Interviewer: What is the target?

Designer: TsaE, a tRNA threonylcarbamoyladenosine biosynthesis protein from Bacteroidota, possibly just one domain of it. The structures and outcomes here come from prediction rather than measurement, so real binding may differ.

Interviewer: The target sequence is: MKTIHITSQDELPDVAEAVIEALGRRTVVALRGEMGAGKTTLIREIAAQLGATDTVTSPTFAIVNQYKGKGNRRIHHFDFYRINDIREAYDFGYEEYFFSGDLCLVEWPEKIEQLLPENVMTVRITVDSDTARTFEID

The starting design, a 63-residue minibinder, is: NKELRKEVEKRFKSLKDYLLEKFEKLLAESKNKKEVYKLWNRVLERLYAFKRFVMDVIEELEQ

Where does it sit?

Designer: Two binder helices lie across a patch mixing the target's hydrophobic I86, Y90, Y94, F99 and L115 with its charged R87, E95, E96 and E118, alongside Q114, L116 and P117.

Interviewer: We compare each mutant with the incumbent, the best design so far. Suppose the binder carries N41I and Y48N. Does it bind more poorly?

Designer: Yes, far more poorly, by prediction. On helix 2, N41 hydrogen-bonds to the target's Y94 and the backbone of Q114, L115 and L116, while Y48 lies against E95 and F99. Isoleucine cannot make those bonds, and asparagine lacks the ring. No reliable pose emerges, and either swap could be responsible.

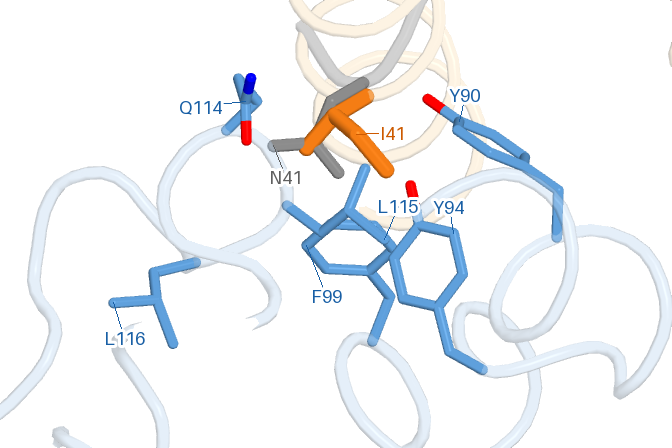
N41I overlaid on the earlier pose near target Y94, Q114, L115 and L116, with the old side chain gray, the new orange and target residues blue. Dashes in these pictures mark polar contacts in a single prediction; the discussion ignores those that don't recur across predictions.

Interviewer: Is the Y37F mutant a poorer binder than the incumbent?

Designer: Yes, it is predicted to be poorer. This helix 2 ring loses its hydroxyl, yet still meets the target's I86, R87 and Y90 and adds L115. The contacts don't explain the drop.

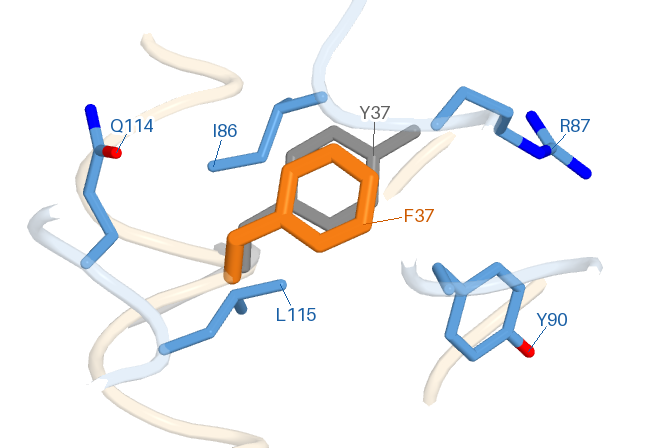
Y37F beside target I86, R87, Y90 and L115.

Interviewer: Would you tag Y48F better, worse or a tie?

Designer: Better, as modelled, so it carries forward. The ring gives up a hydrogen bond to the target's E96 but rests against E95, E96 and F99, suggesting that packing matters more here. Elsewhere, the binder's Y37 shifts toward Q114.

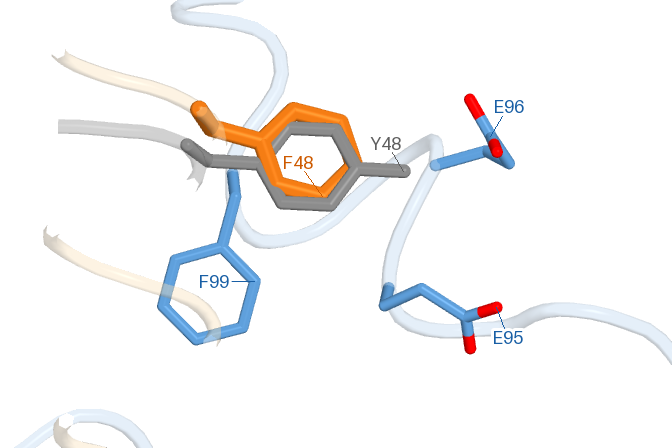
Y48F beside target E95, E96 and F99.

Interviewer: Rate Y37F, N41Y and F48Y together: positive, negative or null for affinity?

Designer: Negative, in the prediction. Y41 reaches the target's F99 and P117 but loses asparagine's bond to the Q114 backbone. F37 keeps the same neighbours, and Y48 bonds to E96 again. The blame can't be divided.

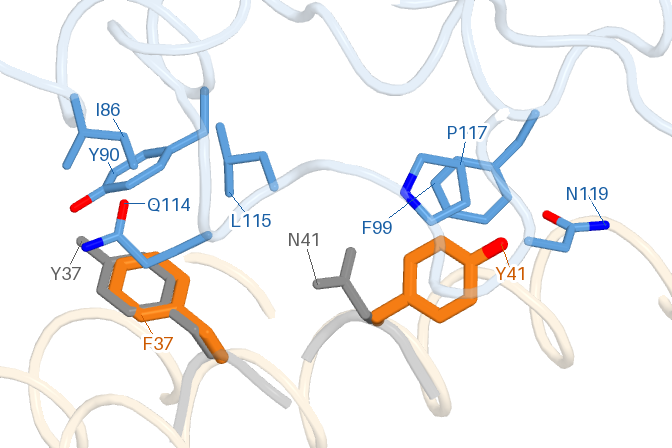
Y37F and N41Y near target I86, F99, Q114, L115 and P117.

Interviewer: Do L27I and K34R improve or worsen binding?

Designer: They are expected to worsen it. L27 on helix 1 only grazes the target's Y90, as K34 on helix 2 does Q114. Neither replacement holds a contact, though such small losses are an uncertain explanation.

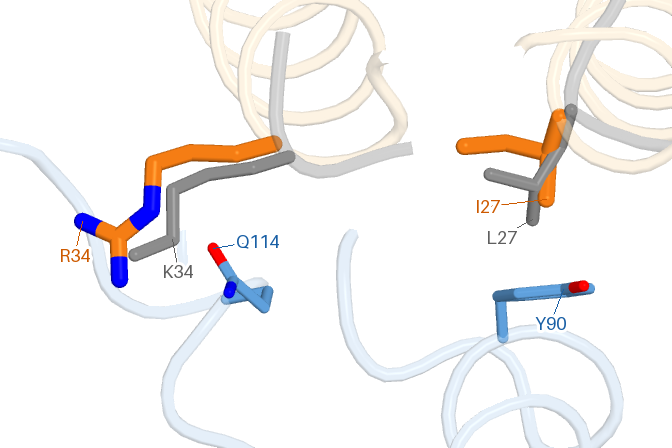
L27I and K34R near target Y90 and Q114.

Interviewer: Suppose we bring in K16N, W40M and L44R. Is binding poorer?

Designer: Yes, predicted binding falls sharply, with no dependable pose. K16 on helix 1 forms salt bridges with the target's E95 and E96, which asparagine cannot. On helix 2, W40 only brushes Y94, while L44 nestles against E95 and F99, where arginine may be hard to bury.

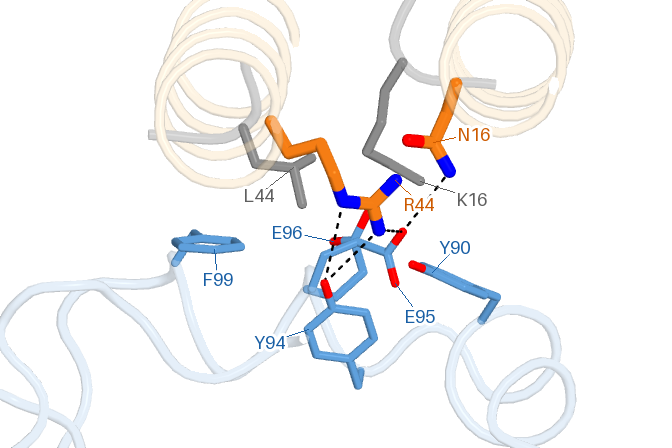
L44R and K16N near target E95, E96 and F99.

Interviewer: Is the mutant with L44W and R52P a poorer binder?

Designer: Yes, much poorer by prediction, again without a convincing pose. Tryptophan may crowd leucine's spot beside the target's F99. Proline removes R52's hydrogen bond to the F99 backbone and could distort helix 2.

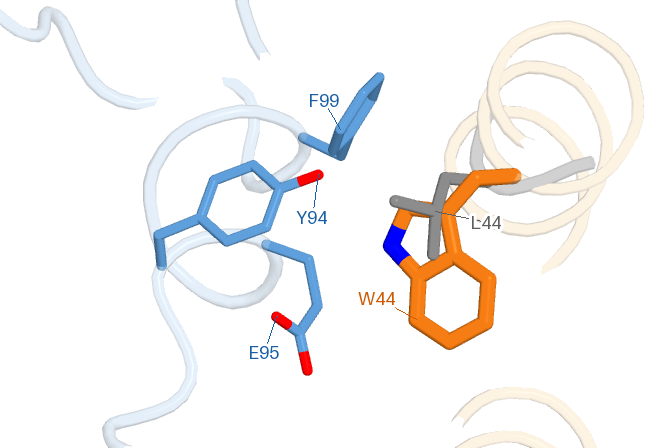
L44W overlaid on the earlier pose near target Y94, E95 and F99.

Interviewer: How would you tag L20R with F23T?

Designer: Better, as computed, and both join the incumbent. These helix 1 positions still lean on the target's Y90, but R20 adds a hydrogen bond to its backbone and a salt bridge to E95. The binder's E24 also engages R87 and Y90. The added polar contacts plausibly help, though neither swap is tested alone.

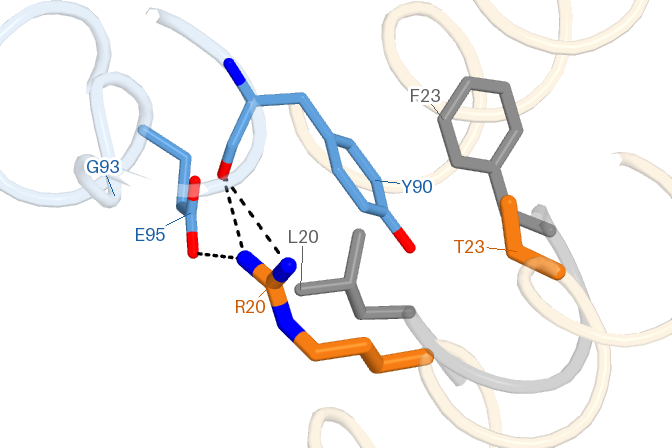
L20R and F23T beside target Y90, G93 and E95.

Interviewer: How do Y37I, F48Y and R52K rate for affinity?

Designer: Strongly negative, the model suggests. Y37 covers the target's I86, R87 and Y90, whereas isoleucine merely skims I86 and L115. Y48 bonds to E96 but packs only against F99, and K52 holds no contact. The binder's E24 also lets go of R87. Losing the ring at 37 is one plausible cause.

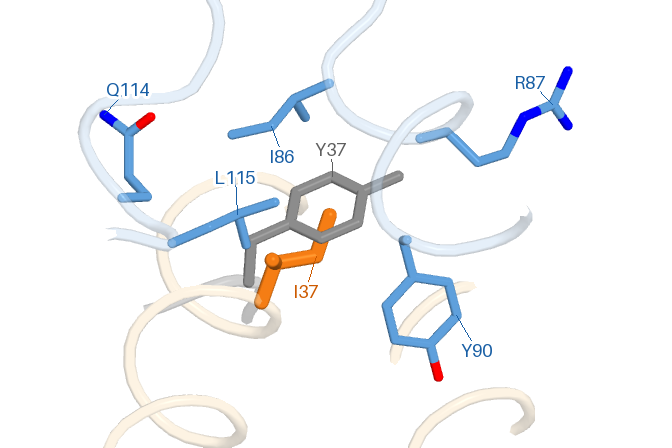
Y37I near target I86, R87, Y90 and L115.

Interviewer: Do R20V and Y37H help or hurt binding?

Designer: They are predicted to hurt it badly, leaving no trustworthy pose. Valine cannot reproduce R20's bonds to the target's Y90 and E95, and histidine offers I86, R87 and Y90 a smaller, more polar ring.

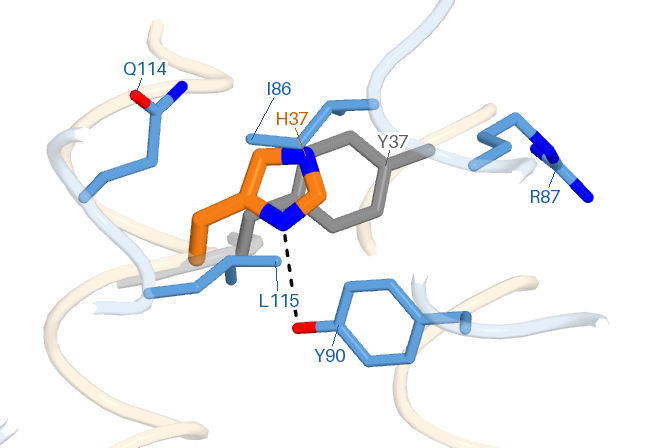
Y37H near target I86, R87 and Y90.

Interviewer: Suppose R20K and F48Y are present. Is the binder poorer?

Designer: No, it is modelled as about equal, and the incumbent stays. K20 still touches the target's Y90 but loses the backbone bond and the E95 salt bridge. Y48 regains its E96 bond, and the binder's K16 settles against E95, perhaps compensating.

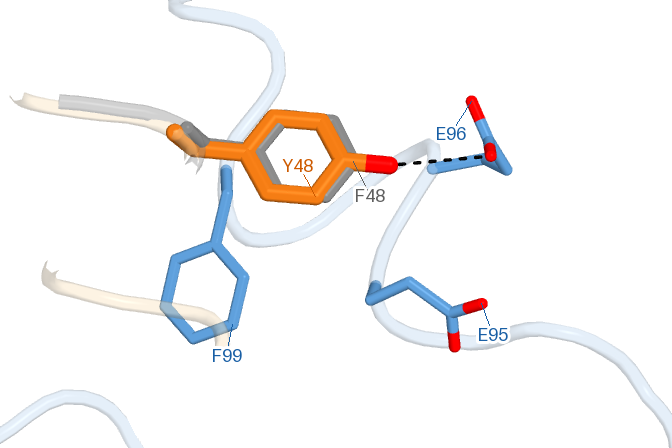
F48Y beside target E95, E96 and F99.

Interviewer: Is the mutant with E24M and N41Q poorer than the incumbent?

Designer: Yes, far poorer in predicted binding. M24 loses the salt bridge to the target's R87 and the hydrogen bond to Y90. Q41 still bonds to Y94 and the L115 backbone, but not to Q114 or L116. One extra carbon may spoil the amide's fit.

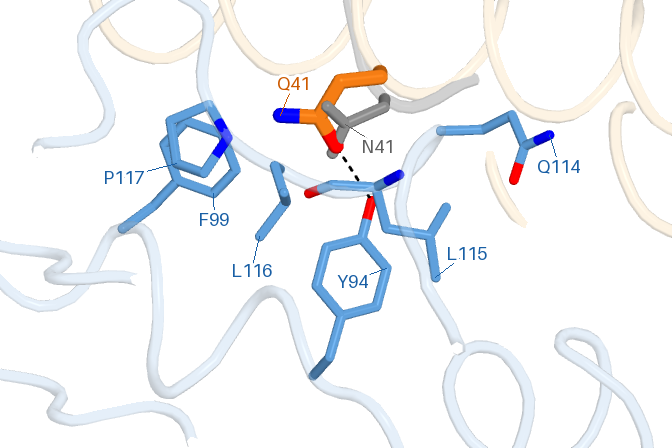
N41Q near target Y94, Q114, L115 and L116.

Interviewer: Which tag fits L27M, N41L and R46Q?

Designer: Worse, by a wide computed margin. M27 keeps touching the target's Y90. L41 meets F99, L115 and L116 but forfeits every hydrogen bond, probably leaving backbone groups unsatisfied. Q46 on helix 2 also drops the salt bridge to E118.

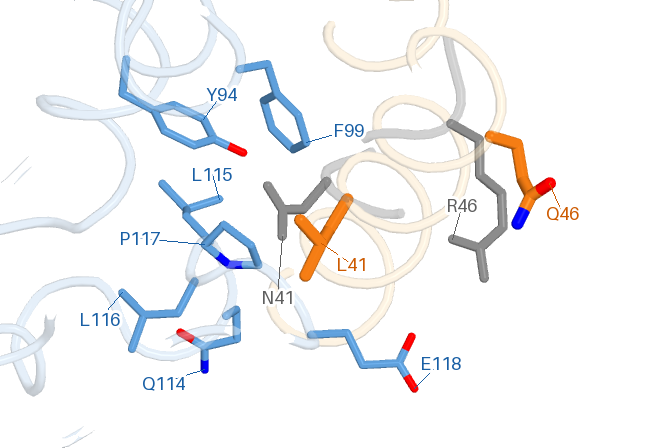
N41L and R46Q near target F99, L115, L116 and E118.

Interviewer: Rate E24N, W40F and E45Q for affinity.

Designer: Positive, by prediction, and all three carry forward. N24 loses the salt bridge to the target's R87 but keeps the Y90 bond and no longer puts a negative charge near D91. F40 preserves the packing against Y90 and Y94. On helix 2, Q45 replaces a like-charge encounter with E118 by an extra hydrogen bond. Less repulsion may explain the gain, but no swap is isolated.

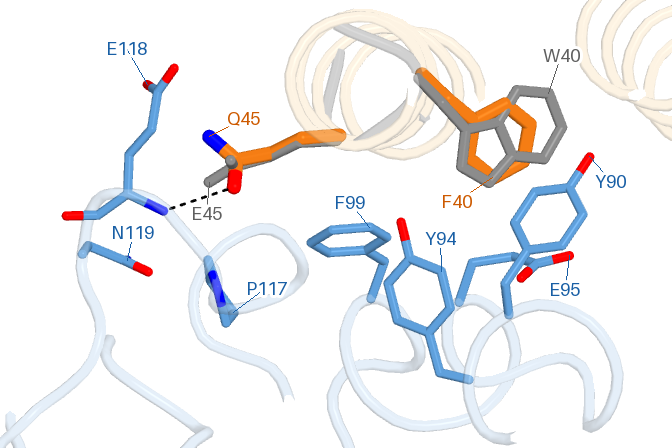
E45Q and W40F near target Y90, Y94, F99 and E118.

Interviewer: Does Y37F improve or worsen binding in this background?

Designer: Neither, it is predicted to be neutral, and tyrosine stays. The ring keeps the target's I86, R87, Y90 and L115, losing only Q114. Given the earlier drop, the hydroxyl's value seems to depend on context.

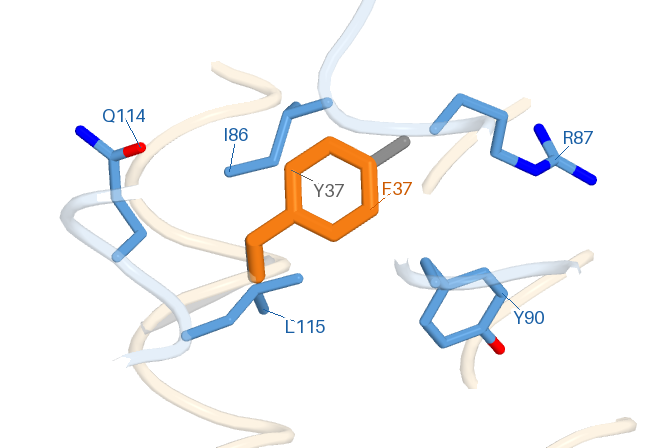
Y37F near target I86, R87, Y90, Q114 and L115.

Interviewer: Suppose we add K6A. Does binding suffer?

Designer: No, it is expected to stay about the same, and the swap isn't kept. Neither side chain at this helix 1 position makes lasting contact with the target.

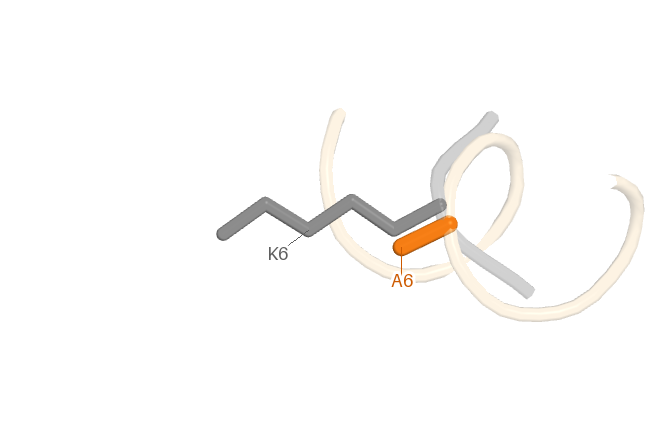
K6A, with no target residue close enough to draw.

Interviewer: Is the K2E mutant a poorer binder?

Designer: No, an equivalent one as modelled, so the incumbent stands. The charge reverses at the start of helix 1, away from the interface.

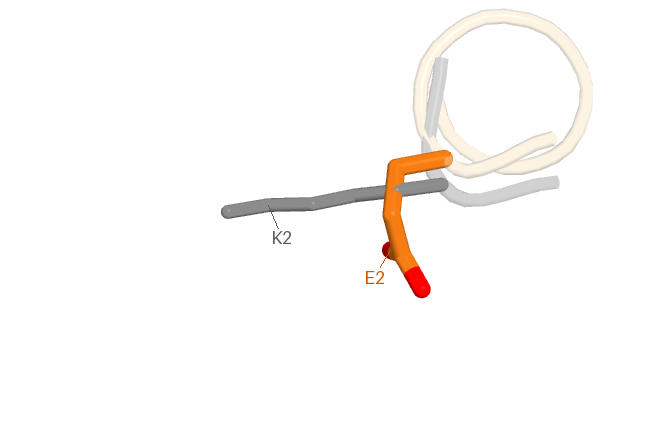
K2E, with no target residue close enough to draw.

Interviewer: Which design is best overall?

Designer: The one combining L20R, F23T, E24N, W40F, E45Q and Y48F. Its interface is confidently modelled, and it is predicted to bind far better than the start.

Its sequence is: NKELRKEVEKRFKSLKDYLREKTNKLLAESKNKKEVYKLFNRVLQRLFAFKRFVMDVIEELEQ

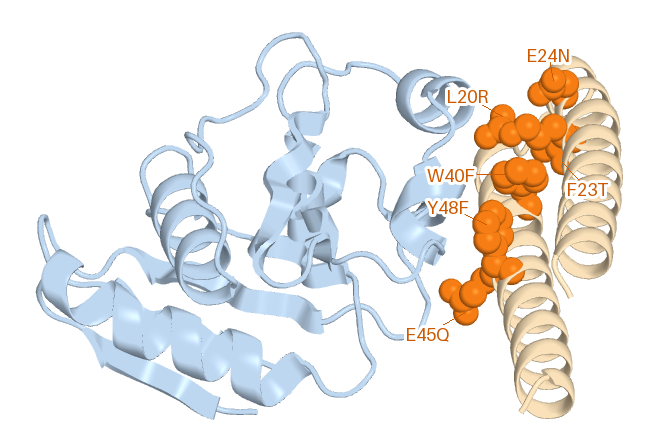
The final complex, with the target pale blue, the binder pale orange and side chains changed from the start as orange spheres.

Interviewer: So what does this target want from a binder?

Designer: The predictions favor asparagine at binder position 41, bonding to the target's Y94 and nearby backbone. Around it they favor tyrosine or sometimes phenylalanine at 37 over I86 and Y90, phenylalanine at 40 against Y90 and Y94, and leucine at 44 and phenylalanine at 48 against F99. Positive side chains at 16, 20 and 46 suit the acidic E95, E96 and E118, as neutral amides at 24 and 45 suit the areas near D91 and E118.

They argue against replacing N41, putting isoleucine or histidine at 37, adding bulk or charge at 44, or placing proline in helix 2. Those warnings all come from combined swaps, so each remains an inference.